The starting design was a 93-residue helical minibinder directed against the large ribosomal subunit protein bL27c. The structures and effects described here are all computed, and none rests on a binding measurement.

Target sequence: MAHKKGSGSTKNGRDSRSKRLGIKKYGGQTVKSGNIIIRQRGMKFKAGLNTKSGKDDTLFATANGIVFFKKRKNKPTTVDIILS

Starting binder sequence: SSEAVKEILALLTPEERAIFEEAYAEAQAIYAKVPGLTPERLALATLMEAVGSLDVYALDAKGKDKKLAKTYERVAKKAEKVVFKRYPGDDDQ

Predicted complex (target, then binder):
């Protein structure tokens, strides 16, 4: 039962993990290390210079700089952060 | 270069041209902040950014307007074909 003291209806933050997918920073925008650039499922965009992907495929900056999106031949577009 | 842009625009409908021109203008503004590129590298880098931005716009639209997302994808694909026809292999440096 919910209040058999162990199974209670504890409010939890599970709903806060249902973040909307999408672009969080666009080309030309300034970012700081740790800023999320793209929330995605699957590697539609790949991490490039000064970016890393998290376990959930989120791309984030690892340095301060400006966002670039670079298309490459027959490869996914990469996200680069260029130091400003 | 202007020749690649002219070729891209020739493949596009008027609506698609407006989309590409905006992405290209934004890419030019971004690369105006980047010193030290030769004219040839700047031209290619600007085009690669424009196409990459269209991929970004397509993803952004996908959760909101699937028809618009498909339009961005189509413009990106047409542009990409021209860019890498004219600049084969440069991204393999």
């Amino acid at each position: 039962m919910a209040h058999k003291k162990g199974s209670g209806s504890t409010k939890n933050g599970r709903d806060s993990r249902s973040k909307r997918l999408g672009i969080k920073k666009y080309g030309g925008q300034t970012v700081k290390s740790g800023n999320i650039i793209i929330r995605q499922r699957g590697m539609k965009f790949k991490a490039g210079l000064n970016t890393k992907s998290g376990k959930d495929d989120t791309l984030f900056a690892t340095a301060n700089g400006i966002v670039f999106f670079k298309k490459r031949k027959n490869k996914p577009t990469t996200v680069d952060i260029i130091l400003s | 270069s202007s020749e690649a842009v002219k070729e891209i625009l020739a493949l596009l409908t008027p609506e698609e041209r407006a989309i590409f021109e905006e992405a290209y203008a934004e890419a030019q503004a971004i690369y105006a902040k980047v010193p030290g590129l030769t004219p040839e590298r700047l031209a290619l880098a600007t085009l690669m950014e424009a196409v990459g931005s269209l991929d970004v716009y397509a993803l952004d639209a996908k959760g909101k307007d699937k028809k618009l997302a498909k339009t961005y994808e189509r413009v990106a694909k047409k542009a990409e074909k021209v860019v890498f026809k004219r600049y084969p292999g440069d991204d393999d440096q």

The binder's third helix formed the centre of the interface. Its V56 and L59 lay against target I23 and F45, D55 hydrogen-bonded to target T77, and M48 and E49 bonded to the target backbone at K71 and F69. On one side, binder I30, Y31 and V34 gathered around target F68. On the other, E80 and F84 of the fourth helix met target K71. Each step substituted residues in the template, the best design up to that point.

## Step 1: positions 55, 57 and 84

Following D to N at position 55, Y to K at position 57 and F to M at position 84, the complex was predicted to be far less stable. No reliable binding pose emerged. The substitutions altered the hydrogen-bond partner of target T77 and removed aromatic rings near target Y26 and K71–K73, but their effects could not be separated. The starting design remained the template.

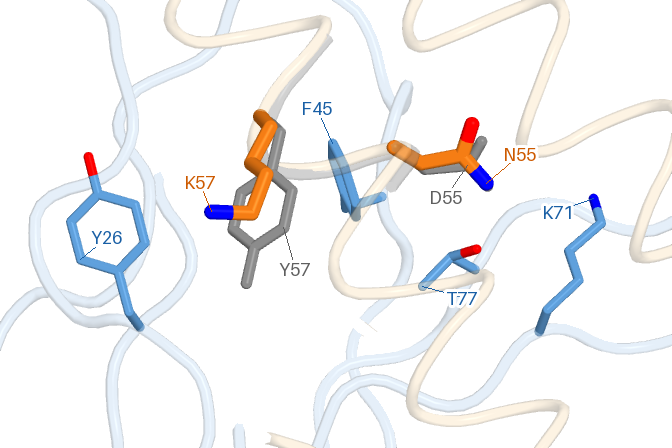
Substitutions at 55 and 57, overlaid on the earlier pose near target Y26, F45 and T77, with old side chains gray, new ones orange and target residues blue. These views use one predicted model apiece and draw its polar contacts as dashes; the discussion ignores those that don't recur across predictions.

## Step 2: position 30

For predicted binding, I to L at position 30 was beneficial, and the variant became the template. Leucine kept isoleucine's contacts with target G28 and F68 but lost that with G27. The contacts alone did not explain the gain, although leucine's greater preference for helices may have contributed in the second helix.

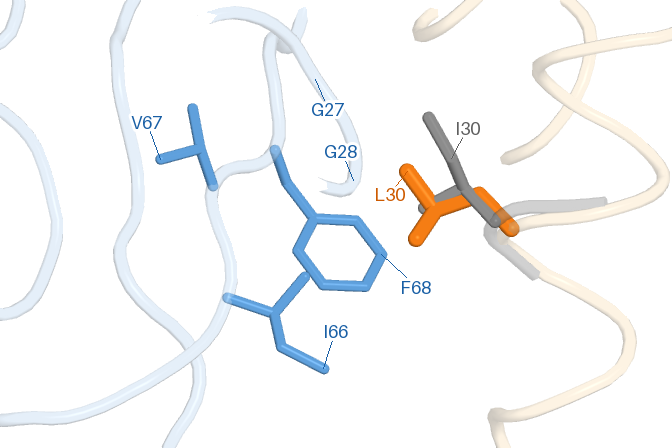
I to L at position 30, beside target G27, G28 and F68.

## Step 3: position 59

With L to F at position 59 in place, the modelled binder plausibly bound better. Leucine had reached only target I23 and F45, whereas phenylalanine also met G22, Q40 and K44. The broader ring probably covered this patch more fully, including the nonpolar stems of its polar side chains. The substitution was carried forward.

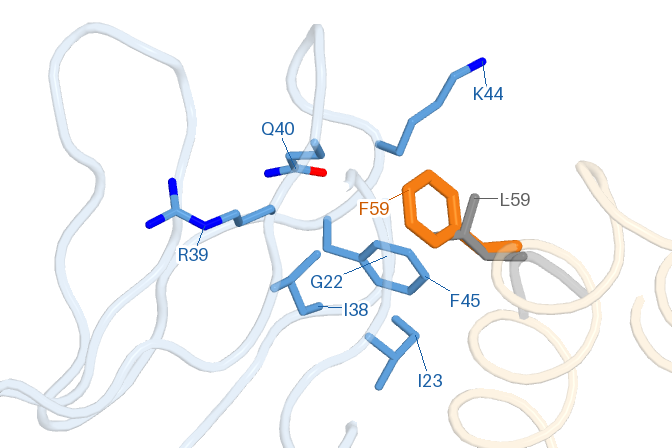
L to F at position 59, among target G22, I23, Q40, K44 and F45.

## Step 4: positions 35, 48 and 53

The variant combining P to G at position 35, M to E at position 48 and S to D at position 53 was predicted to be an improved binder, and became the template. Loop position 35 made no lasting target contact in either form. E48 preserved methionine's packing against target K70 and backbone bond to K71, while D53 grazed target G27 as well as F69. Binder D60 picked up packing against target Y26. Added negative charge may have suited this lysine-rich target, but no single substitution could be credited.

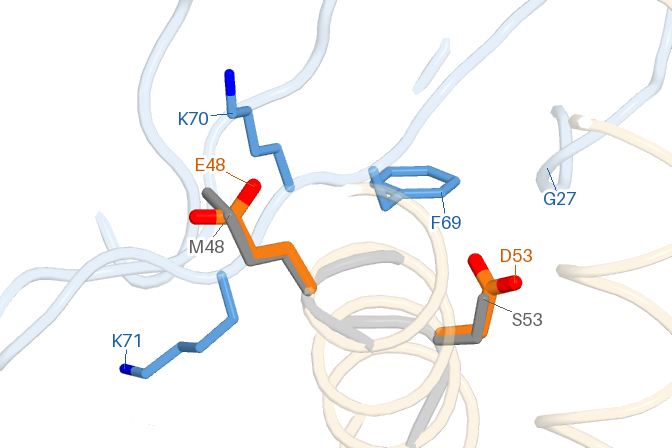
M to E at position 48 and S to D at position 53, with target G27, F69, K70 and K71.

## Step 5: position 88

The expected effect of P to L at position 88 was much weaker binding, so the template stood. Proline had only brushed target K73, and leucine made no persistent contact. The salt bridge from binder E80 to target K71 also disappeared, suggesting that the rigid loop proline had helped to position the preceding helix.

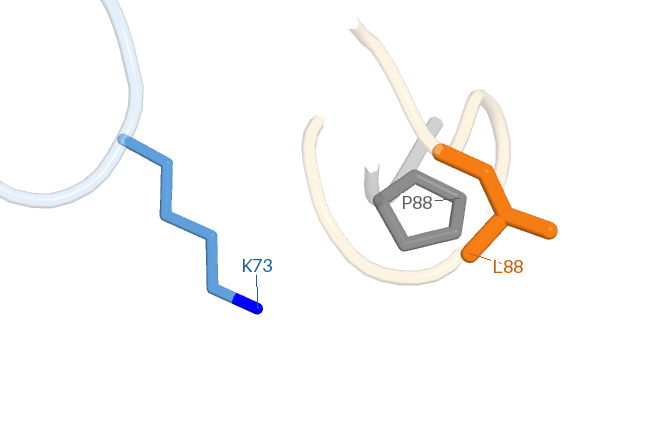
P to L at position 88, near target K73.

## Step 6: position 59

After F to K at position 59, the modelled complex was far less stable, and phenylalanine was retained. Its contacts around target I23 and F45 gave way to an uncertain pose. Lysine presumably suited this site poorly because it put a positive charge on a nonpolar patch beside target K44.

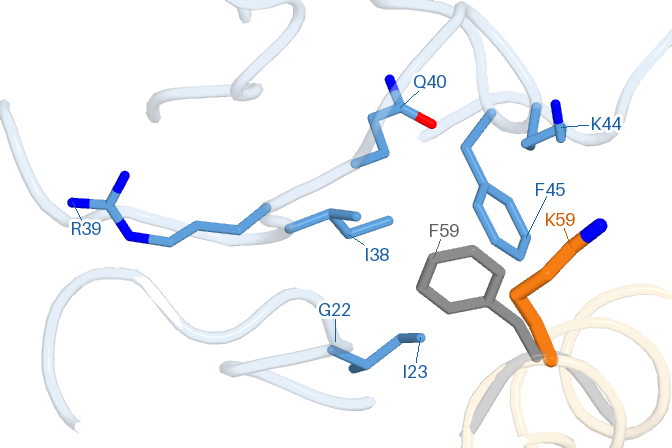
F to K at position 59, with target I23, Q40, K44 and F45.

## Step 7: position 48

As far as predicted binding went, E to R at position 48 was neutral and was not adopted. Arginine kept the packing on target K70 and the backbone bond to K71, and added another hydrogen bond to that backbone. Binder D55 gained a salt bridge to K71. Tolerance of a charge reversal suggested that the charge at 48 mattered little.

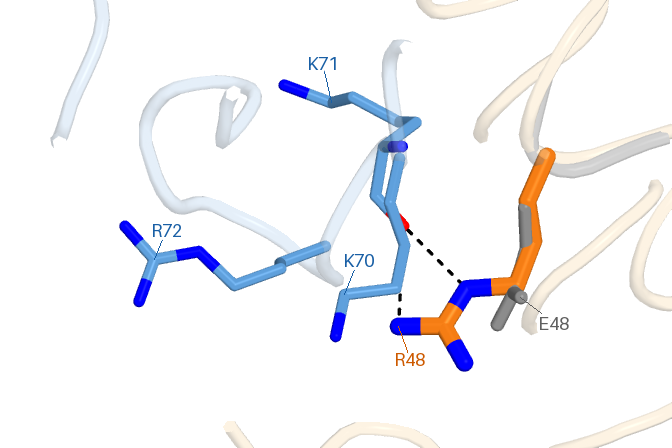
E to R at position 48, beside target K70, K71 and R72.

## Step 8: position 60

Carrying D to G at position 60, the binder was expected to bind about as well as the template, which was kept. Aspartate had packed against target I23 and Y26 and hydrogen-bonded to the latter, while glycine merely skimmed L21 and I23. Binder V56 and Y57 lost target Y26, and F59 lost target G22. New salt bridges from binder E22 and E26 to target R17, with E26 also resting on target R14, may have compensated.

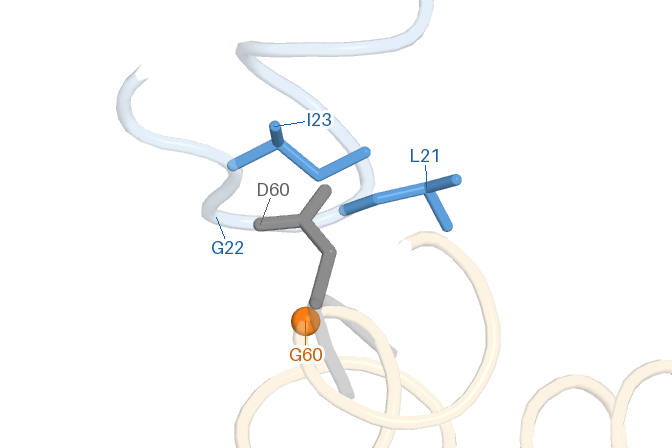
D to G at position 60, with the old binder overlaid on the new pose near target L21, G22 and I23.

## Step 9: position 80

The variant with E to D at position 80 was predicted to be an impaired binder and was set aside. Aspartate still packed against target K71 and formed the salt bridge, and binder E48 gained one to target R72. However, binder F84 lost contact with K71. The shorter acid may have held that lysine in a less favourable position.

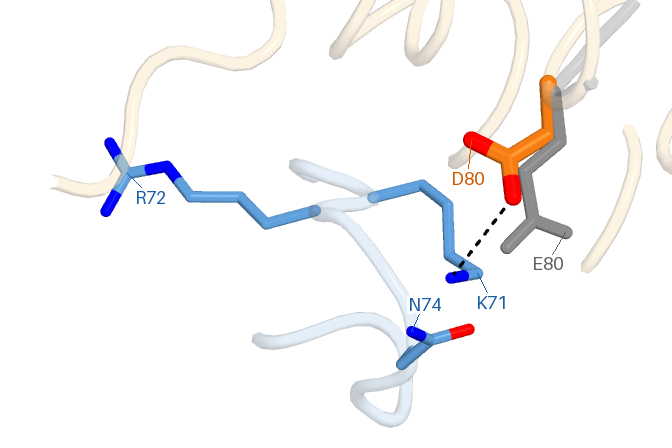
E to D at position 80, near target K71, R72 and N74.

## Step 10: position 49

With E to N at position 49, computed binding became neither appreciably stronger nor weaker, and the template was unchanged. Asparagine kept the hydrogen bond to the backbone of target F69 but gave up packing on F68 and F69, while binder Y57 lost its packing on target Y26. The hydrogen bond therefore seemed more important than glutamate's length or charge.

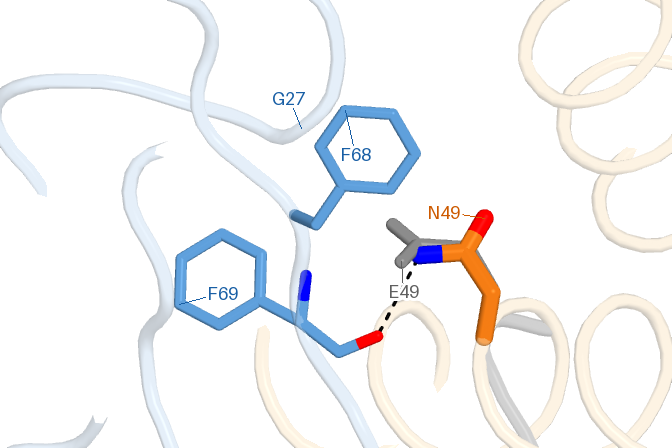
E to N at position 49, with target G27, F68 and F69.

## Step 11: positions 55, 84 and 92

Following D to V at position 55, F to Y at position 84 and D to R at position 92, predicted stability of the complex fell sharply, and none was kept. No pose could be assigned with confidence. Valine lacked aspartate's polar group for bonding to target T77, tyrosine added a hydroxyl near target K71–K73, and position 92 had made no steady contact. As in step 1, positions 55 and 84 changed together, leaving the cause unresolved.

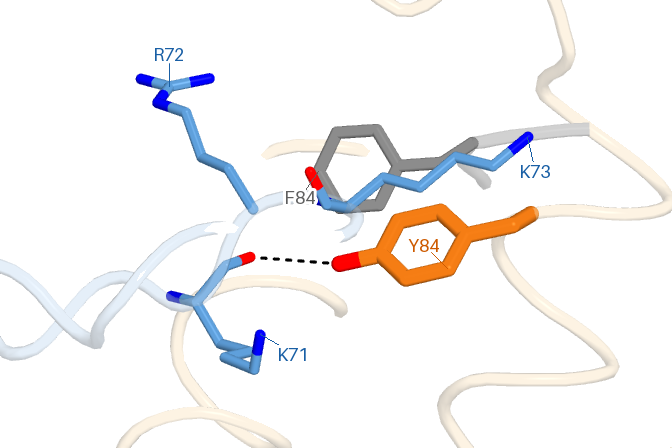
F to Y at position 84, beside target K71, R72 and K73.

## Step 12: position 52

In terms of modelled binding, G to Y at position 52 was severely detrimental and was discarded. Glycine had lightly touched target F69, K71 and T77, and the variant had no dependable pose. The third helix probably approached the target too closely here to accommodate a ring.

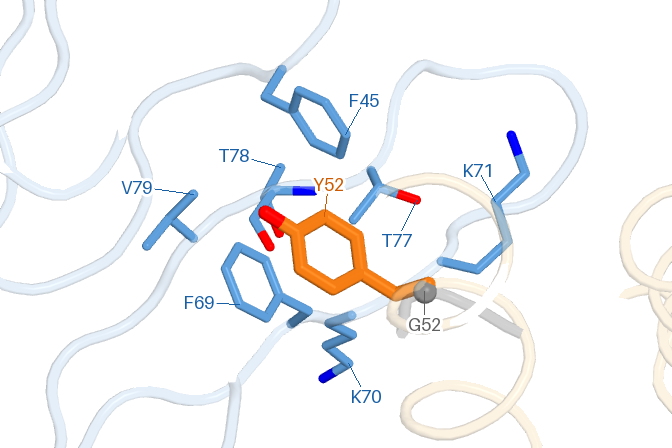
G to Y at position 52, overlaid on the earlier pose among target F69, K71 and T77.

## Step 13: positions 49, 52 and 84

With E to L at position 49, G to A at position 52 and F to L at position 84, the binder was predicted to bind far worse, so the template stayed. L49 lost the hydrogen bond to target F69, A52 pressed against target F69–K71, and L84 retained only target K73. Binder V34 left target F68, and E48 lost its hold on target K70 and K71. The added methyl at 52 may have pushed the helix away, although no substitution was isolated.

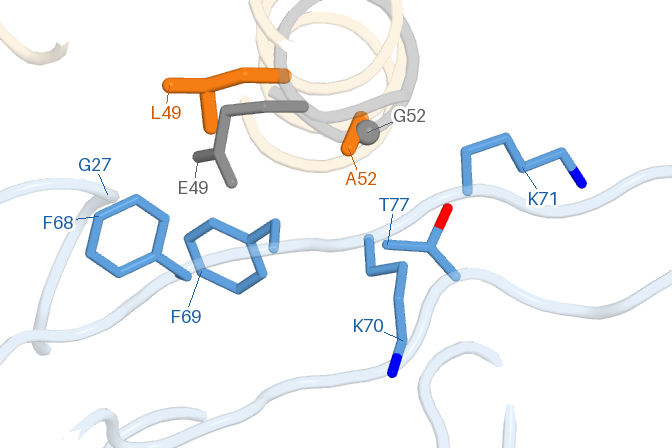
E to L at position 49 and G to A at position 52, with target F68, F69, K70 and K71.

## Step 14: position 48

The variant with E to K at position 48 was computed to be a roughly equivalent binder, and glutamate was retained. Lysine reproduced the packing on target K70 and the backbone bond to K71. As with arginine, a long, flexible side chain apparently sufficed regardless of charge.

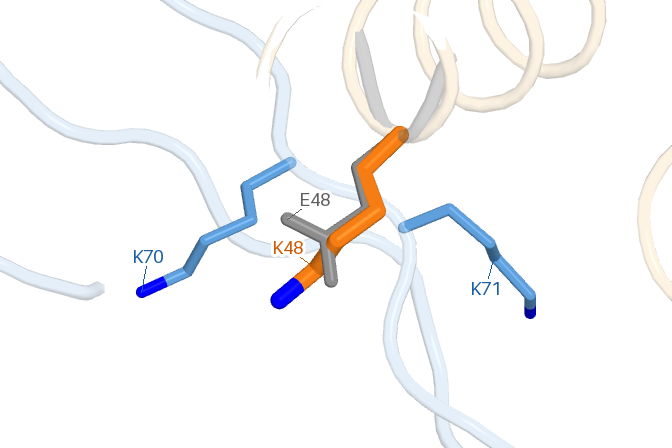
E to K at position 48, beside target K70 and K71.

## Step 15: position 52

The predicted effect of G to W at position 52 was far weaker binding, and glycine stayed. Its light contacts with target F69, K71 and T77 were replaced by no credible pose. This echoed the tyrosine result and supported the inference of a tight steric limit.

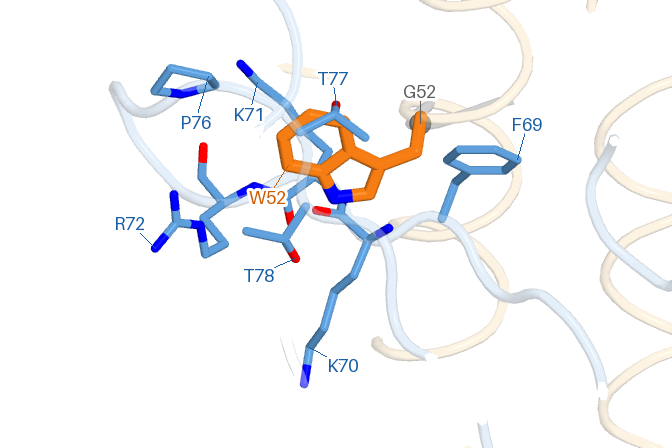
G to W at position 52, overlaid on the earlier pose near target F69, K71 and T77.

## Step 16: position 48

Following E to F at position 48, the computed complex was much less stable, and the variant was dropped. The packing on target K70 and the backbone bond to K71 both survived, so the contacts did not explain the loss. A rigid ring may have fitted less well than the flexible chains of methionine, glutamate, arginine and lysine.

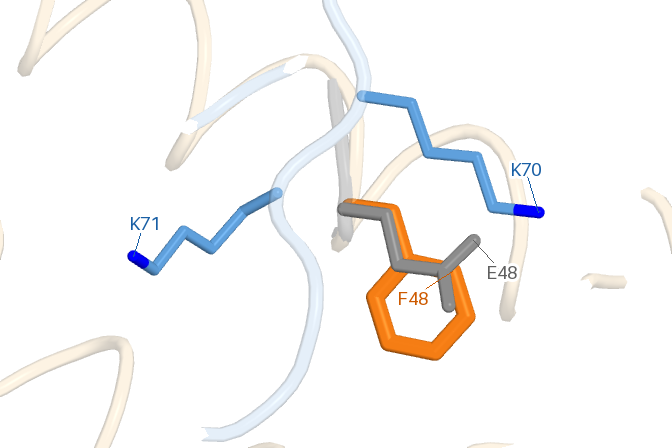
E to F at position 48, beside target K70 and K71.

## Step 17: position 56

For expected binding, V to F at position 56 was strongly detrimental and was not kept. Valine had nestled among target I23, Y26, F45 and F69, whereas the phenylalanine variant could not be placed reliably. The ring probably overfilled a hydrophobic pocket that valine already occupied well.

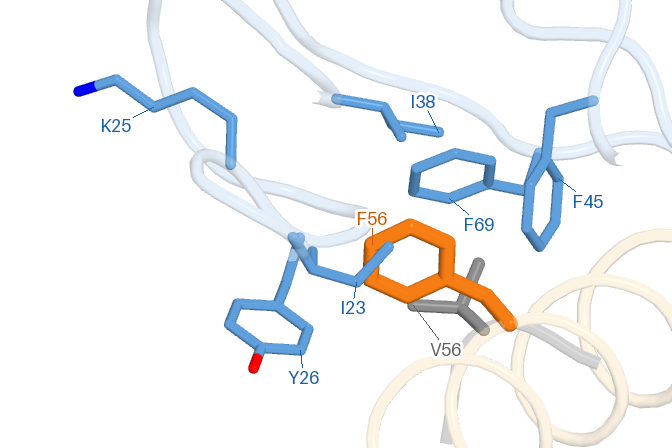
V to F at position 56, overlaid on the earlier pose among target I23, Y26, F45 and F69.

## The final design and the target's preferences

The best design overall was that of step 4, which carried L30, G35, E48, D53 and F59. It had a confidently modelled interface and was predicted to bind far better than the starting design.

Final binder sequence: SSEAVKEILALLTPEERAIFEEAYAEAQALYAKVGGLTPERLALATLEEAVGDLDVYAFDAKGKDKKLAKTYERVAKKAEKVVFKRYPGDDDQ

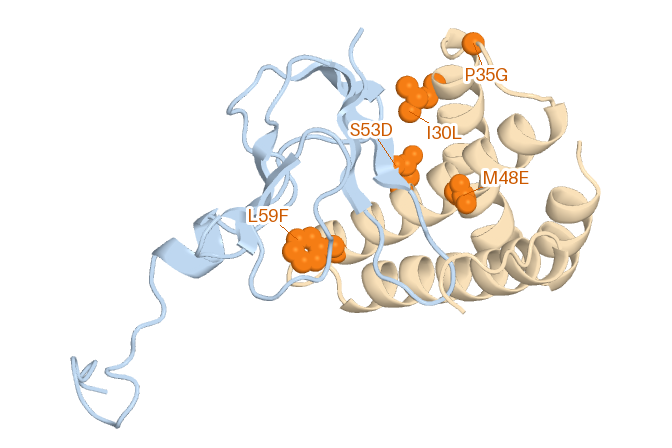
The final complex, with the target pale blue, the binder pale orange and side chains that differ from the start as orange spheres.

The predictions favoured a third helix lying close to the target, with side chains sized to each site: glycine at 52, compact valine at 56 and phenylalanine at 59 across target I23 and F45. Beside target F68, they preferred leucine to isoleucine at 30. Along target F69–K71, they favoured a flexible residue of either charge at 48, a side chain able to hydrogen-bond to the backbone at 49, and glutamate at 80, with proline in the following loop at 88. Binder D55 and F84 appeared worth retaining, though neither was varied alone, while D60 was replaceable in a model that gained contacts elsewhere. The predictions argued against aromatic rings at 48, 52 and 56, lysine at 59, a shorter acid at 80 and leucine at 88.